# Antibody Fv variants against a YdhG-like domain-containing protein

## The covered surface

The binder, an antibody Fv, covers a largely helical surface of a YdhG-like domain-containing protein from Bacteroidota. This surface combines exposed aromatic and aliphatic side chains with a glutamate-rich stretch and a basic helix near the C-terminus. All structures and binding effects described here come from computation rather than experiment.

Target sequence: MEIDQYINTLSETEQEVIRQFRKAITENDNTVSESFGKFMSNPNAISFNEQGVFKYGLTVAKNYISFHSLVIYTNPELMEELKLKLPKAKFQKGCINFKTLDEFPASVLAEHIQASSKIDFSPMINRYLKKK

Starting design: VH: EVQLVQSGAEVKKPGASVKVSCKASGYTFTRYLYHWVRQAPGQGLEWIGGILPSFGKTYYRRKFQGRVTMTADTSTSTVYMELSSLRSEDTAVYYCARLGYRKTSPLLPVDYWGQGTLVTVSS VL: DVQVTQSPSSLSASVGDRVTITCRSSQSVFDDHKVSFLSWYLHKPGKAPQLLIYDVDNRASGVPDRFSGSGSGTDFTLTISSLQPEDFATYYCLQHDPYSLTFGQGTKVEIK

Backbone model:
């Protein structure tokens, strides 16, 4: 299934969030490529991978949208900066749960992705390649 | 040169509090997470908690929740650990340590340690 | 909470011996990606702990190549291929999650 076909199955509100978030990620981190498939137990995840290794993800659950990031998981200063800007979102280590663009504006994501793109991800890439 | 220099040894009575300091030098203080770890006589290393000075965010081991307070003073590049309601079991060498985190790289291991501070709790 | 179990608690060995220490830890939050922040430390009385191995199998700067780490999932091993006089110490594994730390109980390596 194509990513665009999946997006068309979502509510209009969810489609707009996903469209804006995809744009914010791809425009601000040129190291990632999109893929669609399973992430954890969710079969319908949009993933953004650096050299084939998971870096960011978007999932849609029944009651919320989630942004997933190994960069947030491993960088406490970046996580805390984002918490200050997103008081209505719920943080679960490397994952952020929210419902609307009011709770998580795409401009805030864009700034965060730009900061994340400056992190040298090669240690994580090497770790995954050794453990496959 | 990266250094973590701790305050001197302390002798305390049961029920008192102790506050240990750890002064950082040779790098940008606020860009790191600092941990406190102790070793009681005949025992292993035990994590107490940590602090991210730039946000004042603390992470306490559940065992110490309610007895420990960690603070930071960015003007002096110093982190503090205060342990209250001391018991004889709190007799230990207390270490501060820096998490190997840099703005341009992912989370790294704890790579720099203070020299240790002996805290003795006796009646 | 994260649990870390280290074995053995102590061992006696001679210079030149191969030494193996094991550590079993809890799974990480991103389990499907098998991310593990497990490190090994050396500790001698009167000195601060010294980092040996980080992220399972990466030697820290200045650590001799007789030290190696391996493992995946929940099972991890520190190996000293040929024990030297300066290696008699207590060894600890350490699990990050990711800003909380859990040490193993320690393994004291003693001269036979």
């Amino acid at each position: 299934m194509e990513i665009d076909q999946y997006i068309n199955t979502l509510s209009e509100t969810e489609q707009e969030v996903i469209r804006q978030f995809r744009k914010a990620i791809t425009e601000n981190d040129n190291t990632v490529s999109e893929s669609f498939g399973k992430f954890m137990s969710n079969p319908n995840a949009i993933s953004f991978n650096e050299q084939g290794v998971f870096k960011y993800g978007l999932t849609v659950a029944k009651n919320y949208i989630s942004f997933h990031s190994l960069v947030i998981y491993t960088n406490p200063e970046l996580m805390e900066e984002l918490k200050l800007k997103l008081p209505k979102a719920k943080f679960q280590k490397g994952c952020i749960n929210f419902k609307t663009l009011d709770e998580f504006p795409a401009s805030v994501l864009a700034e965060h992705i730009q900061a994340s793109s400056k992190i040298d991800f090669s240690p994580m890439i090497n770790r995954y390649l050794k453990k496959k | 040169e990266v250094q973590l220099v701790q305050s001197g040894a302390e002798v305390k009575k049961p029920g008192a509090s102790v506050k240990v300091s750890c002064k950082a030098s040779g790098y940008t203080f606020t860009r790191y997470l600092y941990h406190w770890v102790r070793q009681a006589p005949g025992q292993g290393l035990e994590w107490i908690g940590g602090i991210l000075p730039s946000f004042g965010k603390t992470y306490y081991r559940r065992k110490f929740q309610g007895r420990v307070t960690m603070t930071a003073d960015t003007s002096t590049s110093t982190v503090y650990m205060e342990l209250s309601s001391l018991r004889s079991e709190d007799t230990a060498v207390y270490y501060c340590a820096r998490l190997g985190y840099r703005k341009t790289s992912p989370l790294l291991p704890v790579d720099y340690w203070g020299q240790g501070t002996l805290v003795t709790v006796s009646s | 909470d994260v649990q870390v179990t280290q074995s053995p608690s102590s061992l006696s060995a001679s210079v030149g011996d191969r030494v193996t220490i094991t550590c079993r830890s809890s799974q990480s939050v991103f389990d499907d990606h098998k991310v593990s922040f497990l490190s090994w430390y050396l500790h001698k009385p009167g000195k601060a702990p010294q980092l040996l191995i980080y992220d399972v199998d990466n030697r820290a700067s200045g650590v001799p190549d007789r030290f190696s780490g391996s493992g995946s999932g929940t099972d991890f091993t520190l190996t000293i291929s040929s024990l030297q006089p300066e290696d008699f110490a207590t060894y600890y594994c350490l699990q990050h999650d990711p800003y909380s730390l859990t040490f193993g109980q320690g393994t004291k390596v003693e001269i036979k």

Numbering is sequential along each chain, not by an antibody scheme. Binder residues are marked heavy or light, and unmarked residues belong to the target. Each variant is compared with the working design, the best one so far.

## Light-chain loops at Y73 and K93

The light V29I variant's predicted affinity appears about the same as that of the starting design. In CDR-L1, valine rests against Y73 and K93, and isoleucine keeps both partners. The extra methyl group seems to add little, and valine stays.

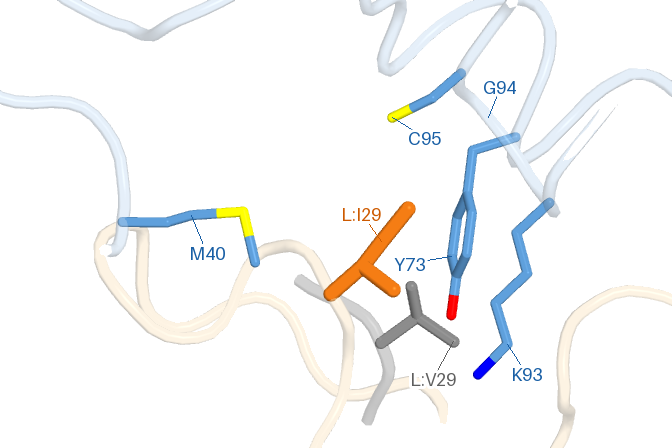
Light V29I near M40, Y73, K93, G94 and C95, with the old side chain in gray, the new one in orange and target residues in blue. The close-ups each come from a single predicted structure, whose polar contacts are dashed; the text follows the consensus of the predictions, so the two can differ.

Light P98D is likely to be neutral for binding, relative to the working design. The CDR-L3 proline lies against Y73, whereas aspartate lies against K93. Trading an aromatic neighbor for an oppositely charged one may roughly balance out, and the substitution is not kept.

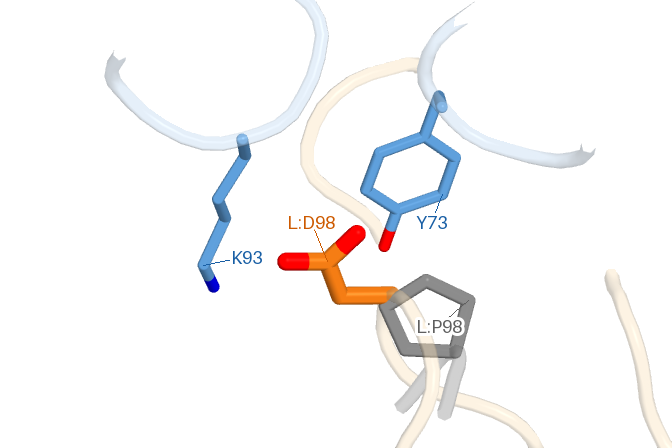
Light P98D with target residues Y73 and K93.

## CDR-H3 near N75

With heavy R102F included, the binder is expected to outbind the working design. The CDR-H3 arginine only grazes N75, and phenylalanine only grazes N75 and I119, so direct contacts explain little. Elsewhere, heavy P106 gains M124, light V29 gains M40, and heavy K57 is no longer near the like charge of K83. The benefit may lie in these adjustments, and heavy R102F is carried forward.

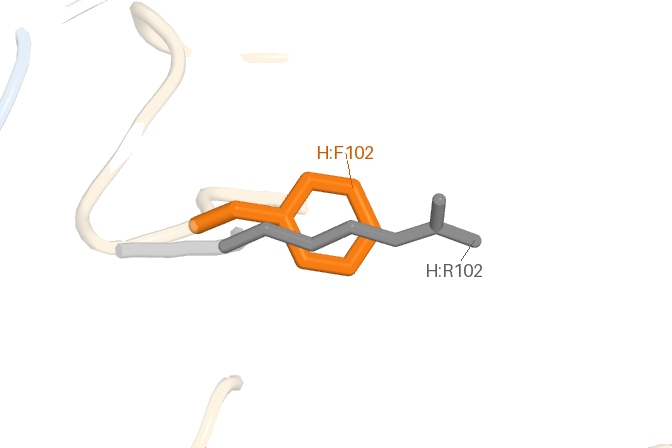
Heavy R102F, with no target residue close enough to be drawn.

Following heavy Y101K, the target is predicted to be bound less well than by the working design. The CDR-H3 tyrosine spans N75, P76 and E77, while lysine finds no stable partner, even though E77 is acidic. A broad ring probably fits this patch better than a flexible charged chain, and tyrosine is retained.

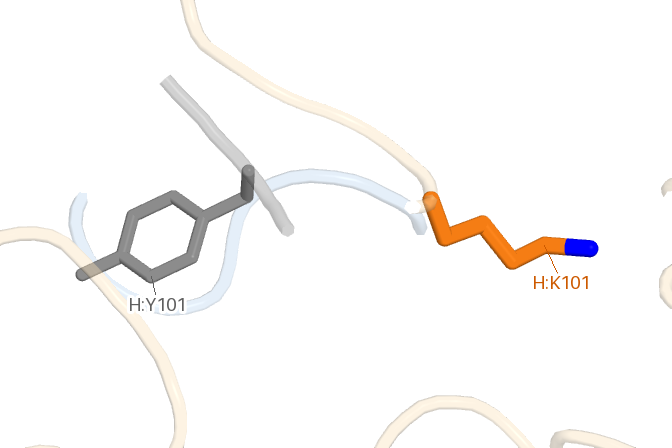
Heavy Y101K, with the old binder laid onto the new pose and no target residue close enough to be drawn.

## CDR-L1 and CDR-H2

Light H33L, compared with the working design, produces roughly equivalent computed binding. Histidine in CDR-L1 touches both F39 and F54; leucine keeps only F54. Its greater hydrophobicity may offset the narrower contact, and histidine remains.

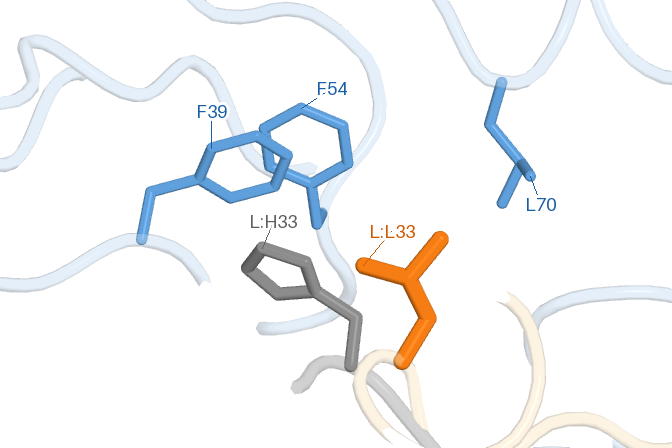
Light H33L beside F39, F54 and L70.

Against the working design, the heavy Y59V variant wins on predicted affinity. The CDR-H2 tyrosine hydrogen-bonds to E80, whereas valine makes no lasting target contact, so the local change does not explain the gain. The pose shifts, however: light V29 forms a backbone hydrogen bond to R127, and light F30 leaves F39 for R127. The smaller side chain may permit a better overall seating, and heavy Y59V joins heavy R102F in the working design.

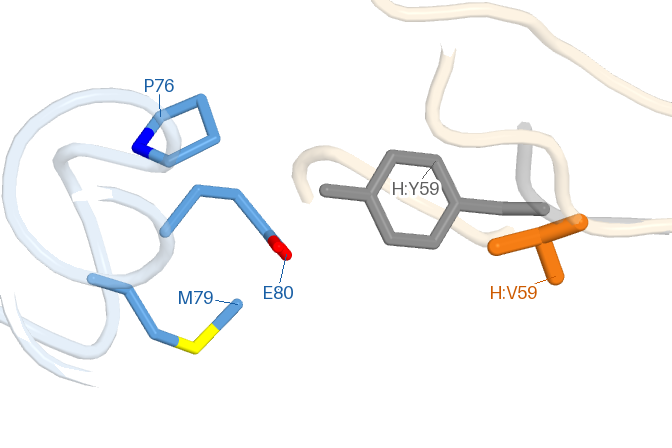
Heavy Y59V with P76, M79 and E80.

The modelled affinity of the light V35P variant is higher than that of the working design. Valine at this CDR-L1 position contacts L70, Y73 and M124. Proline keeps L70 and Y73 and adds a backbone hydrogen bond to Y73. On the other chain, heavy F102 gains a main-chain hydrogen bond with T74 and settles against F121 and P123. Proline restricts the backbone and may hold the loop in a shape that suits both chains. Light V35P is carried forward.

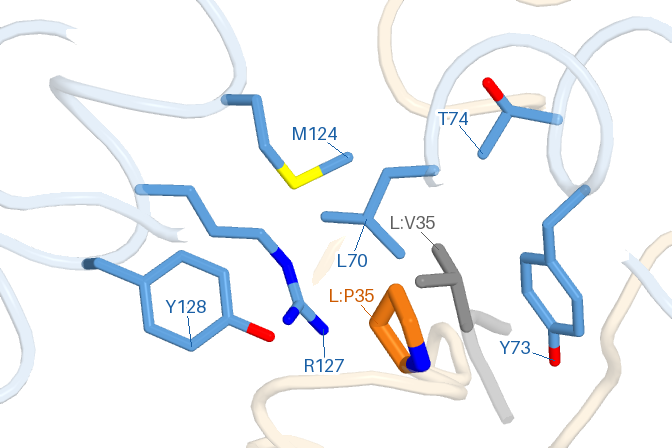
Light V35P among L70, Y73, T74, M124, R127 and Y128.

Light H33R is likely, relative to the working design, to have little effect on binding. Histidine now contacts F39, M40 and F54, and arginine keeps these while reaching H68. Its long aliphatic stem plausibly stands in for the ring, but the extra reach brings no evident benefit, and it is not adopted.

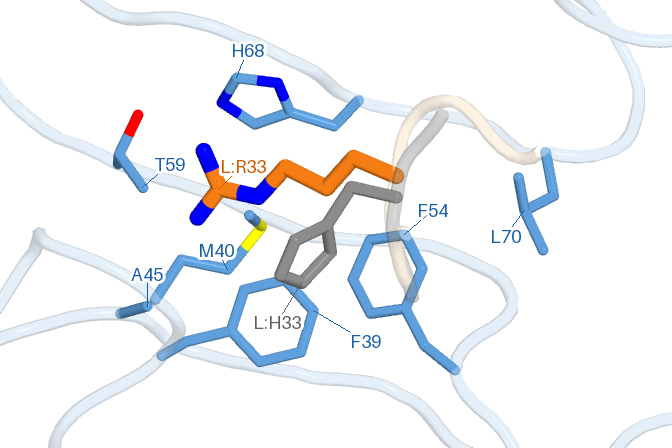
Light H33R with target residues including F39, M40, F54 and H68.

## CDR-H3 at P123 and CDR-L3 at Y73

As long as heavy L107K is included, the binder is expected to fall far short of the working design. The CDR-H3 leucine sits against P123 and R127, while lysine holds no steady contact. Heavy Y101 also loses N75, P76 and E77. A positive charge beside R127 probably disfavors this placement and unsettles the rest of the loop. Leucine stays.

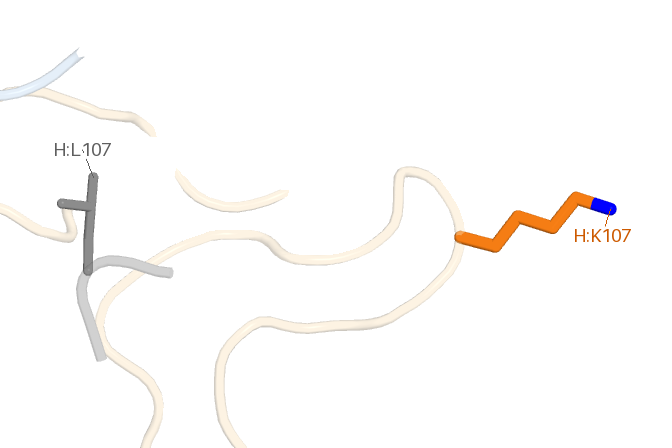
Heavy L107K, with the old binder superimposed on the new pose and no target residue near enough to show.

After light Y99V, the target is predicted to be bound about as well as by the working design. The CDR-L3 tyrosine hydrogen-bonds to the Y73 backbone and contacts Y73, P76 and K93, whereas valine merely brushes K93. The contacts do not explain why this loss is tolerated. Tyrosine is kept.

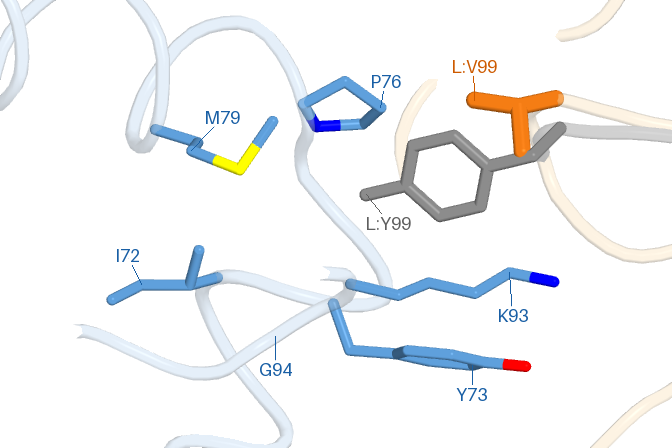
Light Y99V with I72, Y73, P76, M79, K93 and G94.

Light P98Q produces much looser computed binding than the working design shows. Glutamine preserves proline's contacts with Y73 and P76 and adds hydrogen bonds to the backbone of I72 and Y73. However, heavy F102 and heavy K103 lose interactions with N75, and heavy L52 loses E80. Aspartate is tolerated here in the starting design, so proline is not always required; the longer glutamine, or any loss of proline in the shifted pose, may disturb the heavy chain's seating. Proline is retained.

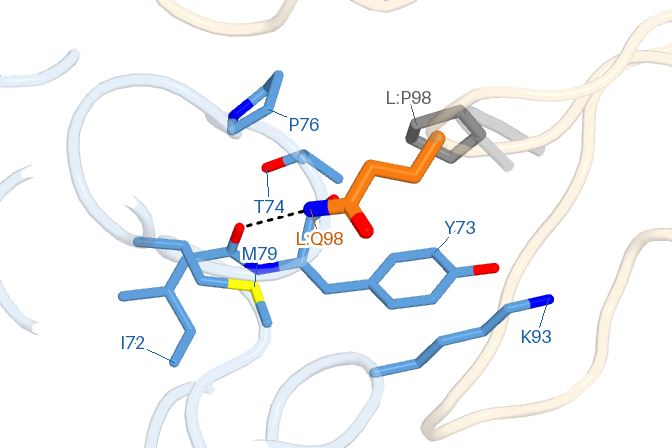
Light P98Q near I72, Y73, T74, P76, M79 and K93.

## CDR-L1 from F39 to Y128

Against the working design, the light H33G variant roughly ties on predicted affinity. Histidine's contacts with F39, M40 and F54 give way to glancing approaches to F39, M40, L70 and Y73. This suggests that the side chain contributes little on balance. The working design is unchanged.

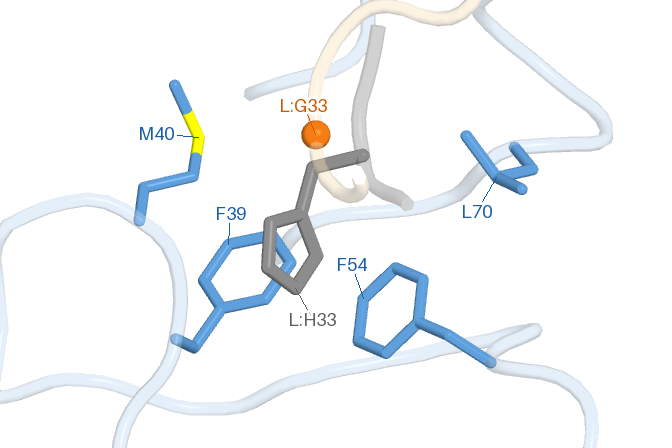
Light H33G beside F39, M40, F54 and L70.

The light P35E variant's modelled affinity is far lower than that of the working design. Glutamate keeps the L70 and Y73 interactions and adds a salt bridge with R127 and a hydrogen bond to Y128. Meanwhile, heavy L52 loses E77 and E80, and heavy F102 loses its backbone bond to N75. The cost of desolvating a carboxylate among nonpolar residues, together with lost backbone restraint, may outweigh the new bonds. Proline stays.

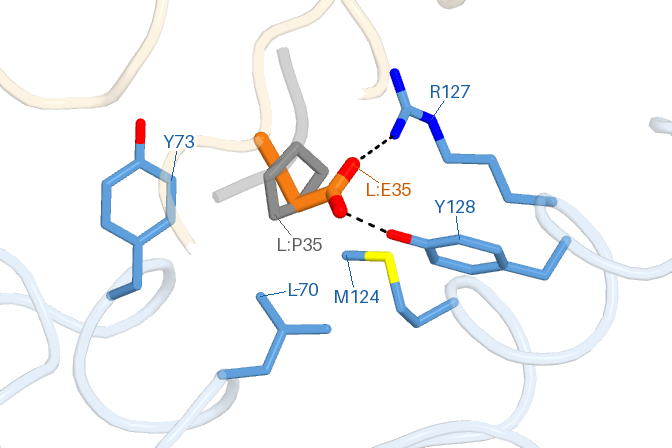
Light P35E among L70, Y73, M124, R127 and Y128.

Light H33F is likely to be neutral for binding, compared with the working design. Phenylalanine keeps F39 and F54, gives up M40, and reaches H68, G94 and C95. As with leucine, arginine and glycine, the altered contacts seem to matter little, and histidine is kept.

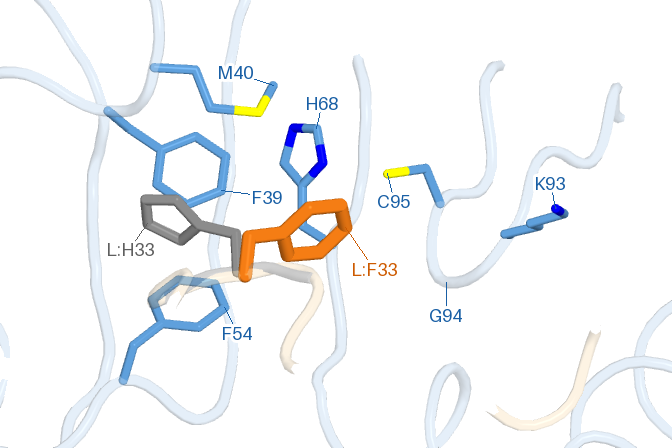
Light H33F with F39, M40, F54, H68, K93, G94 and C95.

## The interface as a whole

The best design carries heavy Y59V/R102F and light V35P. It is predicted to bind far better than the starting design, and its interface is modelled with confidence.

Final design: VH: EVQLVQSGAEVKKPGASVKVSCKASGYTFTRYLYHWVRQAPGQGLEWIGGILPSFGKTVYRRKFQGRVTMTADTSTSTVYMELSSLRSEDTAVYYCARLGYFKTSPLLPVDYWGQGTLVTVSS VL: DVQVTQSPSSLSASVGDRVTITCRSSQSVFDDHKPSFLSWYLHKPGKAPQLLIYDVDNRASGVPDRFSGSGSGTDFTLTISSLQPEDFATYYCLQHDPYSLTFGQGTKVEIK

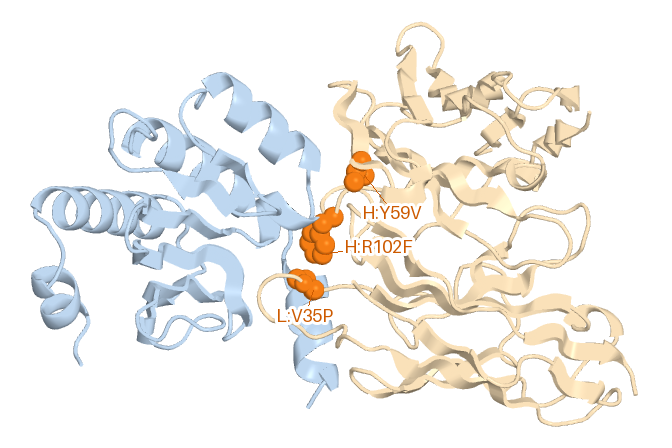
The whole final complex, with the target in pale blue, the binder in pale orange and the side chains that differ from the start as orange spheres.

The predictions favor aromatic and aliphatic side chains in CDR-H3: heavy Y101 across N75, P76 and E77, heavy F102 against T74, I119, F121, P123 and M124, and heavy L107 against P123 and R127. They also favor proline at light 35, beside L70 and Y73, and the smaller valine over tyrosine at heavy 59, apparently for the pose it allows. In that pose, proline is preferred to glutamine at light 98. Light D55 and light D57 pair with R127 and K130, although no variant tests them.

Light 33 tolerates very different side chains, and light 29 and light 99 each accept the replacement tried, all without predicted gain. The substitutions to avoid are lysine at heavy 101 or heavy 107, glutamate at light 35 and glutamine at light 98. The last two add polar bonds while heavy-chain contacts are lost, so the predictions appear to favor keeping both chains seated over gaining local bonds.